Engineer: Which surface of the target does the binder cover?

Analyst: A stretch of beta strands and neighbouring loops on bacterial ferrous iron transport protein A, with exposed aromatic side chains and accessible backbone. All structures and binding effects here are computed, not measured.

Engineer: The target sequence is: MPEPSDATLGQLRGKQVVVRLRTADPDRTWDLNAELASNDHTWLQLRNPRAGQRTFAVRRDMVVDIEPGKSAAGAVAG

The starting nanobody, numbered sequentially along its chain rather than by an antibody scheme, is: EVQLVESGGGLVQPGGSLRLSCAASGVTSSVLGVGWFRQAPGKGREFVATHTLSDDGYRTNYADSVKGRFTISRDNAGNSVYLQMNSLRAEDTAVYYCLFLIIRSGGLPLLKEYWGQGTQVTVSS

This is the structural model for those sequences.
């Protein structure tokens, strides 16, 4: 599957998202709830308070899908 | 450095049980997920069970082939994860790998997968 477009990431920047990352099993992803803090050509910078206060990076080419999270009404995602 | 050590594998009869353990050492940062994958001869690694961080805590997922027979659990006081395997079948024969999904700390924190060496499970009469 193609990685997310720049337009898609721009729409989601600053928002709670579900990021789906590849695993060793092609039929299975890691489903991560996080804020999309920023992105560039290679990296997404994610934040999740349960994982600490700093952002952490994931490779953009490992992202199978990204979509808005359920915390659009201001609830903190876990 | 993070090291994962699996144990508990072995030879067991069909219908039998085994409990796999995975102990992580060197973990100094957040663990976002833990899980078990397996690899039978000549096949790719197959998802078995995961326990991952979600928006309201942790969520557990199982492959359809093991639901009702296998249970993943985690020691919250330590960095150990377990797989209780009941009603074992010949098709469960594989090398079982634990993995941890951990933020590697440092100047540029990076989410990484850490894998154990594998433990053999053989189900045979």
């Amino acid at each position: 599957m193609p990685e997310p477009s720049d337009a898609t990431l721009g729409q989601l920047r600053g928002k709670q998202v579900v990021v789906r990352l590849r695993t060793a099993d092609p039929d299975r992803t890691w489903d991560l709830n996080a804020e999309l803090a920023s992105n560039d050509h290679t990296w997404l910078q994610l934040r999740n308070p349960r994982a600490g206060q700093r952002t952490f990076a994931v490779r953009r080419d490992m992202v199978v899908d990204i979509e808005p999270g359920k915390s659009a009404a201001g609830a903190v995602a876990g | 450095e993070v090291q994962l050590v699996e144990s508990g594998g072995g030879l067991v009869q069909p219908g039998g049980s085994l409990r796999l353990s995975c102990a992580a050492s060197g973990v100094t940062s957040s663990v976002l997920g833990v899980g078990w994958f397996r690899q039978a001869p000549g096949k790719g690694r197959e998802f078995v069970a995961t326990h991952t961080l979600s928006d309201d805590g942790y969520r557990t997922n199982y492959a359809d082939s093991v639901k009702g027979r296998f249970t993943i659990s985690r020691d919250n006081a330590g960095n150990s994860v377990y797989l209780q395997m009941n009603s074992l079948r010949a098709e469960d024969t594989a090398v079982y790998y634990c993995l941890f999904l951990i933020i590697r700390s440092g100047g540029l924190p990076l989410l990484k997968e850490y894998w154990g060496q594998g433990t053999q499970v053989t189900v045979s009469s």

How does it sit?

Analyst: The binder's CDR2 and CDR3 meet around the target's Trp30. CDR3 also covers the target's Phe56 and pairs with the backbone of Ala57, while framework residues rest on the target loop around Ala24. Each mutant is compared with the parent sequence, meaning the best design so far.

Engineer: Does G33P/I103K give the target a stronger partner than the parent sequence?

Analyst: No, a far weaker one is predicted, with no reliable placement on the target. The binder's Gly33 grazes the target's Trp30, and Ile103 in CDR3 lies against the target's Phe56. Proline may strain CDR1, or lysine may put a charge where a nonpolar group belongs.

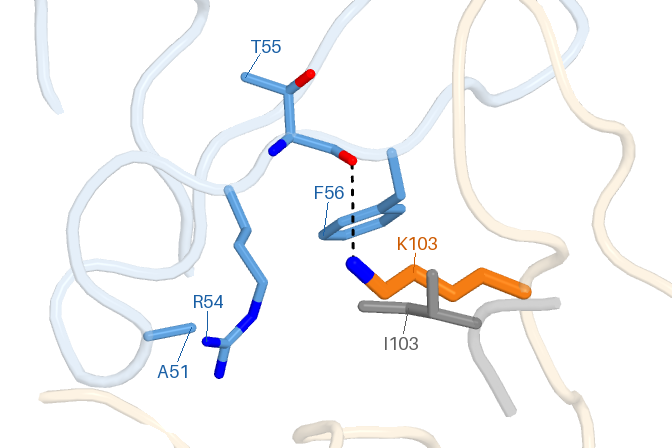
I103K near the target's Arg54 and Phe56, with the old side chain gray, the new one orange and target residues blue. Here and below, any dashes link polar atoms that lie close in one sampled model; some don't hold up in repeat predictions, and the text doesn't count them.

Engineer: Does T50Q/P109Y retain less affinity than the parent sequence?

Analyst: No, about the same is predicted. Binder position 50 trades contact with the target's Trp30 for a hydrogen bond to the backbone of Thr29. In CDR3, Tyr109 keeps proline's contacts and adds a hydrogen bond to the target's Arg54. Gains and losses may cancel.

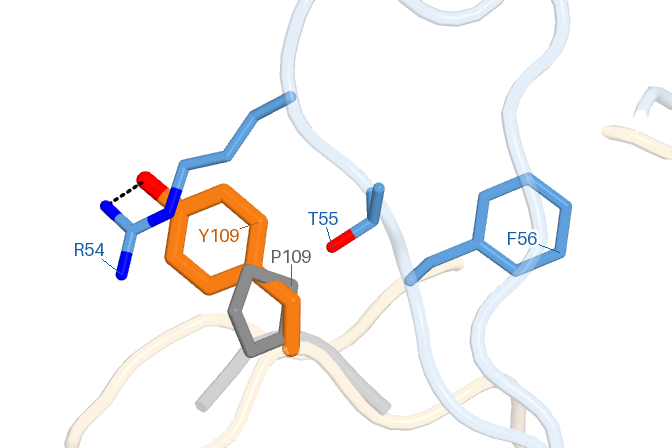
P109Y beside the target's Arg54, Thr55 and Phe56.

Engineer: Is S30I/L111Y a stronger or weaker binder?

Analyst: Much weaker, by prediction, and its position is uncertain. In the parent sequence, Ser30 of CDR1 hydrogen-bonds to the backbone of the target's Ala51, and Leu111 of CDR3 nestles against the target's Phe56 and Val58. Isoleucine cannot make that bond, and tyrosine may be too bulky.

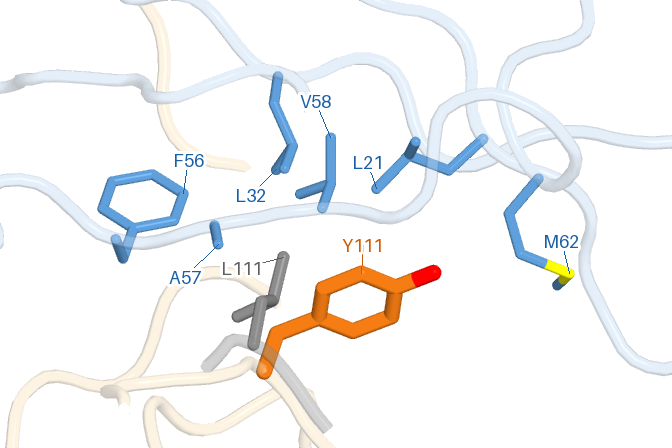
L111Y among the target's Leu21, Leu32, Phe56 and Val58.

Engineer: Characterise the binding outcome of S54N/P109D.

Analyst: Predicted binding improves, so this becomes the parent sequence. In CDR2, Ser54 only brushes the target's Asn33 and Arg50, whereas Asn54 rests on Asn33 and bonds to Arg50 through its backbone. The binder's Asp109 forms a salt bridge with the target's Arg54 and keeps the pairing with Ala57. Both complement the polar surroundings, and either could supply the gain.

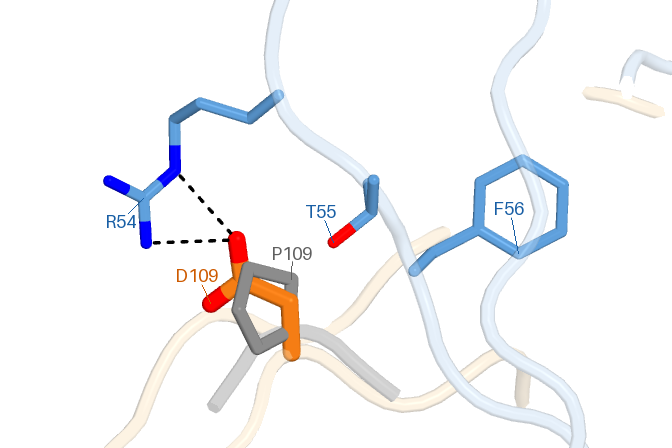
P109D beside the target's Arg54, Thr55 and Phe56.

Engineer: Does S30A/L111F make a stronger partner?

Analyst: No, a far weaker one in the prediction, without a trustworthy binding arrangement. Alanine removes the binder hydroxyl that can bond to the target's Ala51. Phenylalanine keeps position 111 hydrophobic, but its ring may not fit beside the target's Phe56 and Val58.

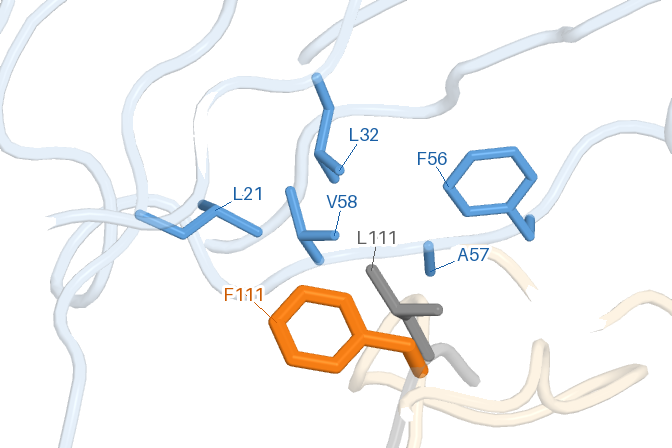
L111F laid onto the earlier design's pose, near the target's Phe56 and Val58.

Engineer: Does G57A/L111S retain less affinity?

Analyst: Yes, far less is expected, and again no dependable complex emerges. The binder's Gly57 only skims the target's Arg50, though it may give CDR2 a shape alanine resists. Serine at 111 is small and polar, and would presumably leave the target's Phe56 and Val58 poorly covered.

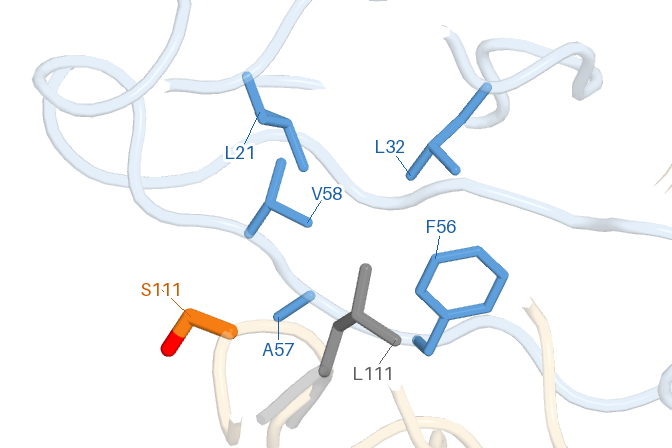
L111S laid onto the earlier design's pose, near the target's Leu21, Phe56 and Val58.

Engineer: Is D55A/L111V stronger or weaker?

Analyst: Weaker, as modelled. The binder's Asp55 has a backbone hydrogen bond to the target's Arg50, while Ala55 makes only glancing contact, and Asn54 loses its bond to Arg50 too. Val111 keeps leucine's target partners but may fill the space less well. Either mutation could be responsible.

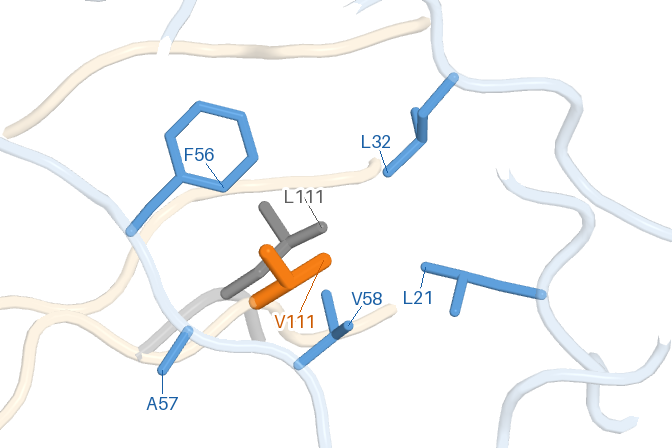
L111V near the target's Leu32, Phe56 and Val58.

Engineer: What is the binding outcome of S30A/L53V?

Analyst: Predicted binding is essentially unchanged. The binder's Ala30 touches the target's Ala51 without the hydrogen bond, and Val53 in CDR2 lies against the target's Arg50 as leucine does. Since S30A is tolerated here, L111F is the likelier cause of the earlier S30A/L111F collapse.

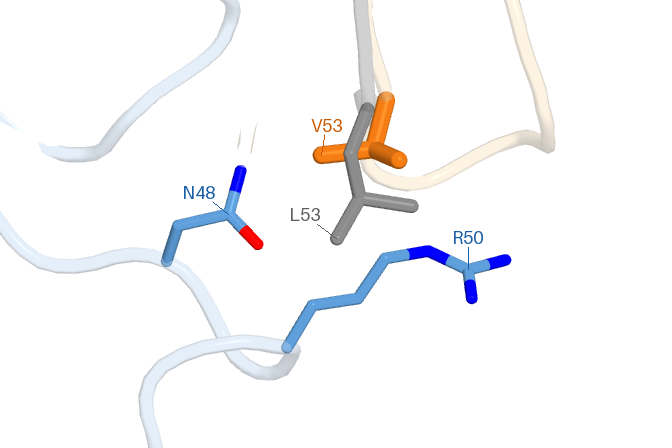
L53V beside the target's Asn48 and Arg50.

Engineer: Does V34I/L101I give the target a stronger partner?

Analyst: No, a weaker one is predicted. Binder position 34, in CDR1, loses its faint contact with the target's Trp30. Ile101 in CDR3 still meets that ring, and Leu111 now reaches it, but the binder's Thr50 and Leu99 come away. Altered bulk and branching may disturb the fit around the tryptophan.

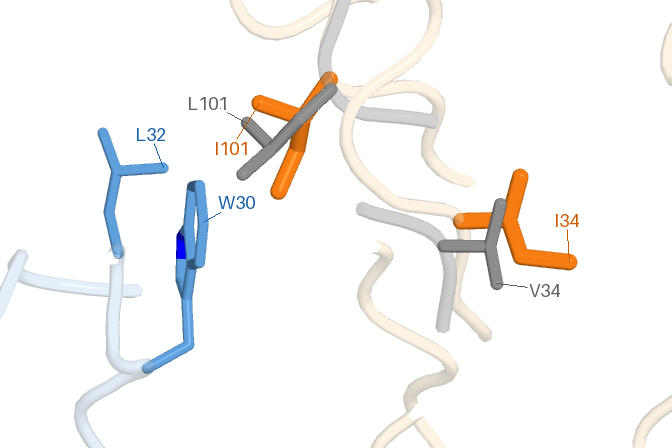
L101I and V34I near the target's Trp30 and Leu32.

Engineer: Does D55A/L99V retain less affinity?

Analyst: No, it is predicted to hold more, and it becomes the parent sequence. The binder's Ala55 keeps the bond to the target's Arg50 and gains backbone pairing with Asn33, to which the binder's Asp56 now also bonds. Val99 in CDR3 stays on the target's Trp30. Smaller side chains may let CDR2 settle closer. Neither mutation is isolated, but suspicion in D55A/L111V shifts toward Val111.

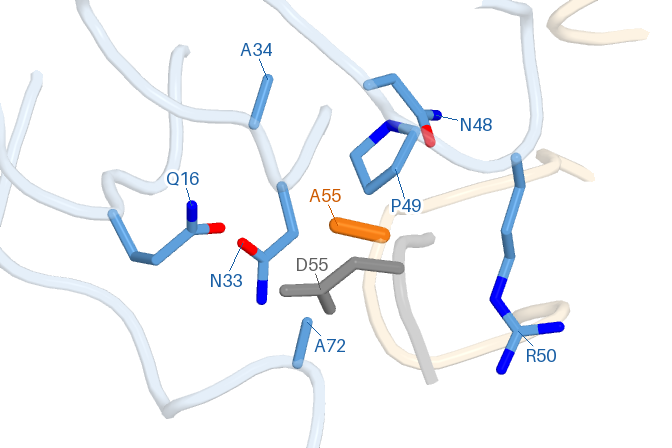
D55A near the target's Gln16, Asn33 and Arg50.

Engineer: Is S30D/L110S a stronger or weaker binder?

Analyst: Weaker, according to the prediction. The binder's Asp30 gives up the hydrogen bond to the target's Ala51 and forms a salt bridge with Arg54. In CDR3, Ser110 touches the target's Ala57 instead of Trp43, and Asp109 leaves the target's Phe56. The extra charge pair apparently cannot offset the lost contacts, and may compete with Asp109.

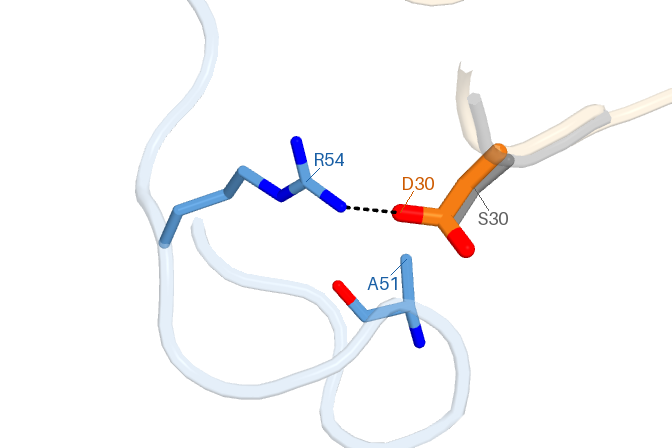
S30D beside the target's Ala51 and Arg54.

Engineer: Characterise the outcome of D109S/L111I.

Analyst: Predicted binding is severely impaired. The binder's Ser109 cannot form the salt bridge with the target's Arg54. Ile111 still touches the target's Phe56 and Val58 but loses its backbone pairing with Ala57, and CDR2 contacts shift. Weakening both the charge pair and the strand pairing plausibly loosens CDR3.

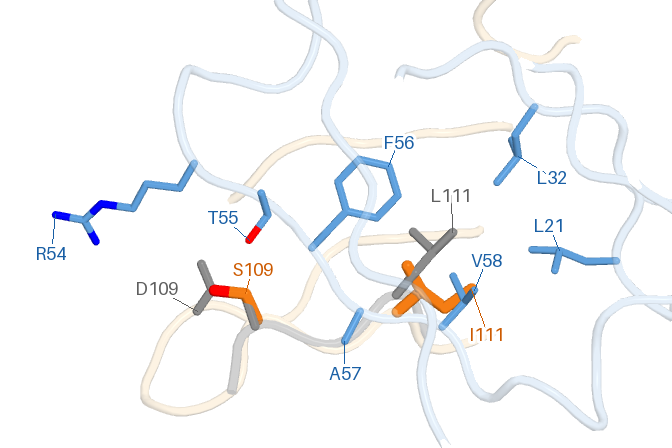
L111I and D109S along the target's Arg54 to Val58.

Engineer: Does V34L/N54L make a stronger partner?

Analyst: No, an equivalent one is predicted. The binder's Leu34, like valine, only grazes the target's Trp30. Leu54 keeps contact with the target's Asn33 and the bond to Arg50, but loses Leu32 and the hydrogen bond to Asn33's backbone. Other hydrogen bonds go too, so the contacts do not explain the tie.

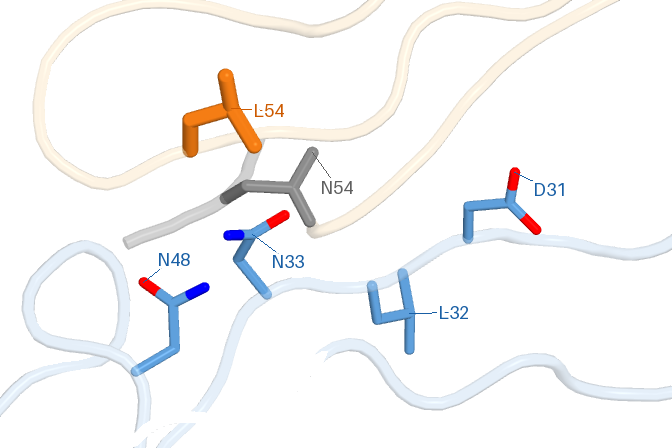
N54L beside the target's Leu32, Asn33 and Asn48.

Engineer: Does D56R/L111V retain less affinity?

Analyst: Yes, less is predicted. The binder's Asp56 hydrogen-bonds to the target's Asn33, whereas Arg56 loses that bond and just reaches the target's Arg50, a like charge. Val111 again keeps leucine's contacts. Both valine mutants fare worse, which hints that the shorter side chain has a cost, though the arginine may contribute.

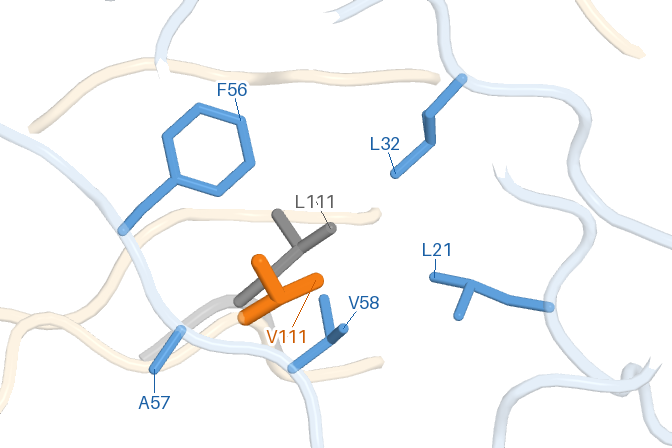
L111V among the target's Leu21, Phe56 and Val58.

Engineer: Is A55S/L110V stronger or weaker?

Analyst: Stronger, by prediction, making it the new parent sequence. The binder's Ser55 keeps alanine's backbone bonds and adds hydrogen bonds to the target's Gln16 and the backbone of Asn33. The binder's Arg59 also bonds to Asn33, and Val110 stays on the target's Trp43. A small hydroxyl suits this polar patch, but the valine may matter as well.

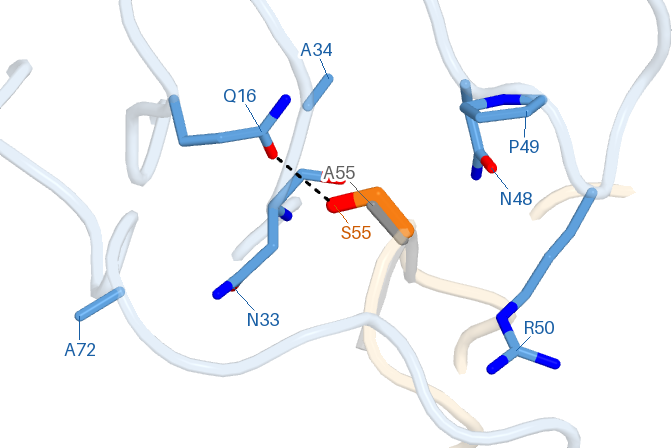
A55S near the target's Gln16, Asn33 and Arg50.

Engineer: What is the binding outcome of S55A/L108I?

Analyst: No real change is predicted. The binder's Ala55 keeps its backbone bonds but loses the hydroxyl's, and Arg59 lets go of the target's Asn33. In CDR3, Leu108 lies against the target's Trp43 and Ala57, while Ile108 only skims Ala57. These losses appear to cost little.

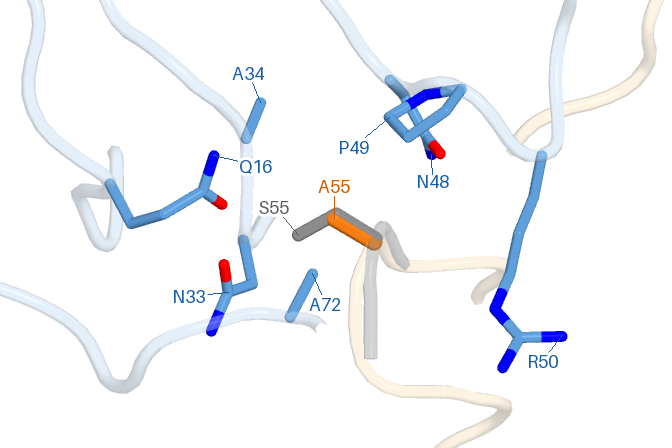
S55A beside the target's Gln16, Asn33 and Ala34.

Engineer: Does S55A/S105R give the target a stronger partner?

Analyst: No, the prediction puts it level with the parent sequence. Ala55 sheds the same bonds as before. In CDR3, Ser105 has no lasting target contact, and Arg105 comes near the target's Arg54 without evident net penalty. Both ties suggest the Ser55 hydroxyl is dispensable, so Val110 may account for some of the earlier gain.

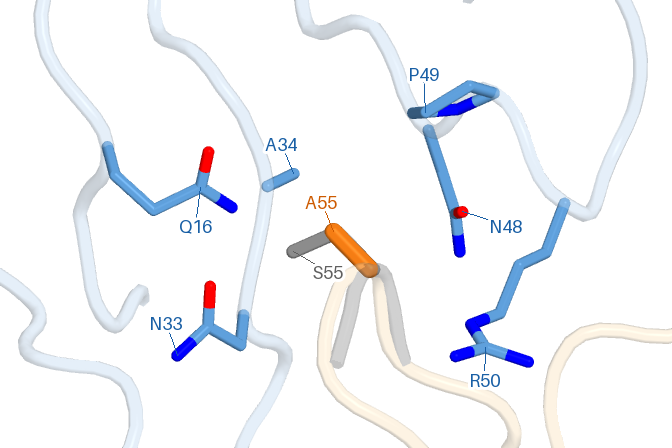
S55A near the target's Gln16, Asn33 and Arg50.

Engineer: Does N54S/S55G retain less affinity?

Analyst: Yes, it is predicted to retain less. The binder's Ser54 still touches the target's Asn33, but both positions lose their hydrogen bonds to Asn33 and Arg50, with Gly55 bonding to Asn48 instead. Alanine preserves the backbone bonds at 55, so glycine's flexibility may unsettle the loop, although the shorter residue at 54 could share the blame.

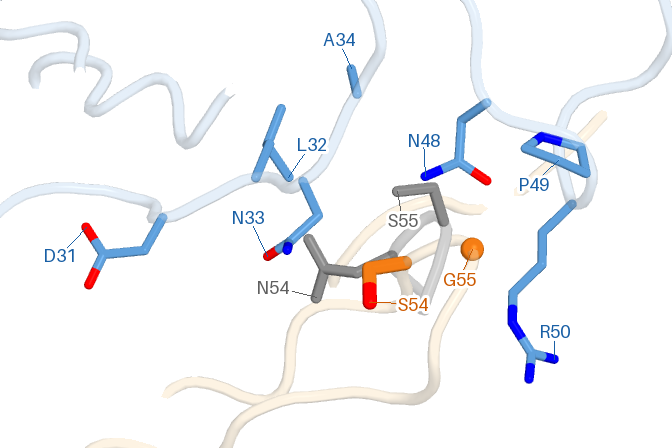
S55G and N54S near the target's Asn33, Asn48 and Arg50.

Engineer: Which design is best overall?

Analyst: The A55S/L110V mutant, which differs from the start by S54N/D55S/L99V/P109D/L110V. It is predicted to bind far better than the starting design, and its interface is modelled with confidence.

Its sequence is: EVQLVESGGGLVQPGGSLRLSCAASGVTSSVLGVGWFRQAPGKGREFVATHTLNSDGYRTNYADSVKGRFTISRDNAGNSVYLQMNSLRAEDTAVYYCVFLIIRSGGLDVLKEYWGQGTQVTVSS

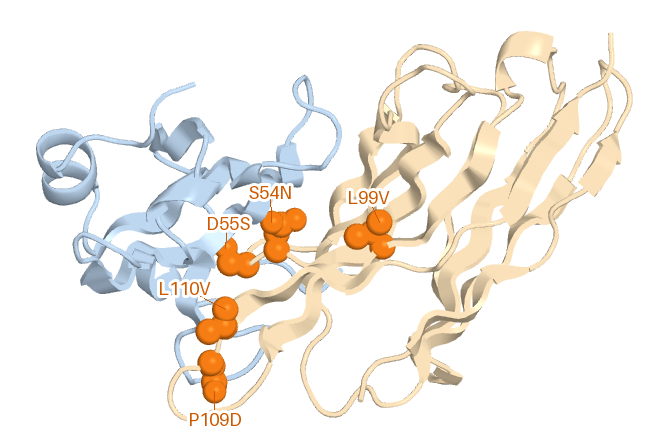
The final complex, with the target pale blue, the binder pale orange and side chains that differ from the start as orange spheres.

Engineer: What does this target want from a binder?

Analyst: The predictions favor a CDR3 paired with the backbone of the target's Ala57, with leucine at binder position 111 against Phe56 and Val58. Every mutant replacing that leucine fares worse, although each carries another mutation. They also favor aspartate at 109 facing the target's Arg54, a nonpolar residue such as valine at 110 on Trp43, Ile103 on Phe56, and Val99 and Leu101 around Trp30.

In CDR2 they favor a backbone bonded to the target's Asn33 and Arg50, with asparagine or leucine at 54, serine or alanine at 55, and aspartate at 56. The framework's Phe37, Arg45, Phe47 and Trp115 cover the target loop from Thr23 to Arg28, but remain untested.

Judging from paired mutations, the things to avoid are aromatic, polar or beta-branched residues at 111, serine at 110, glycine at 55, arginine at 56, and reshaping the packing around the target's Trp30 with V34I/L101I. G33P/I103K is also strongly disfavored, and an added salt bridge does not by itself ensure better predicted binding.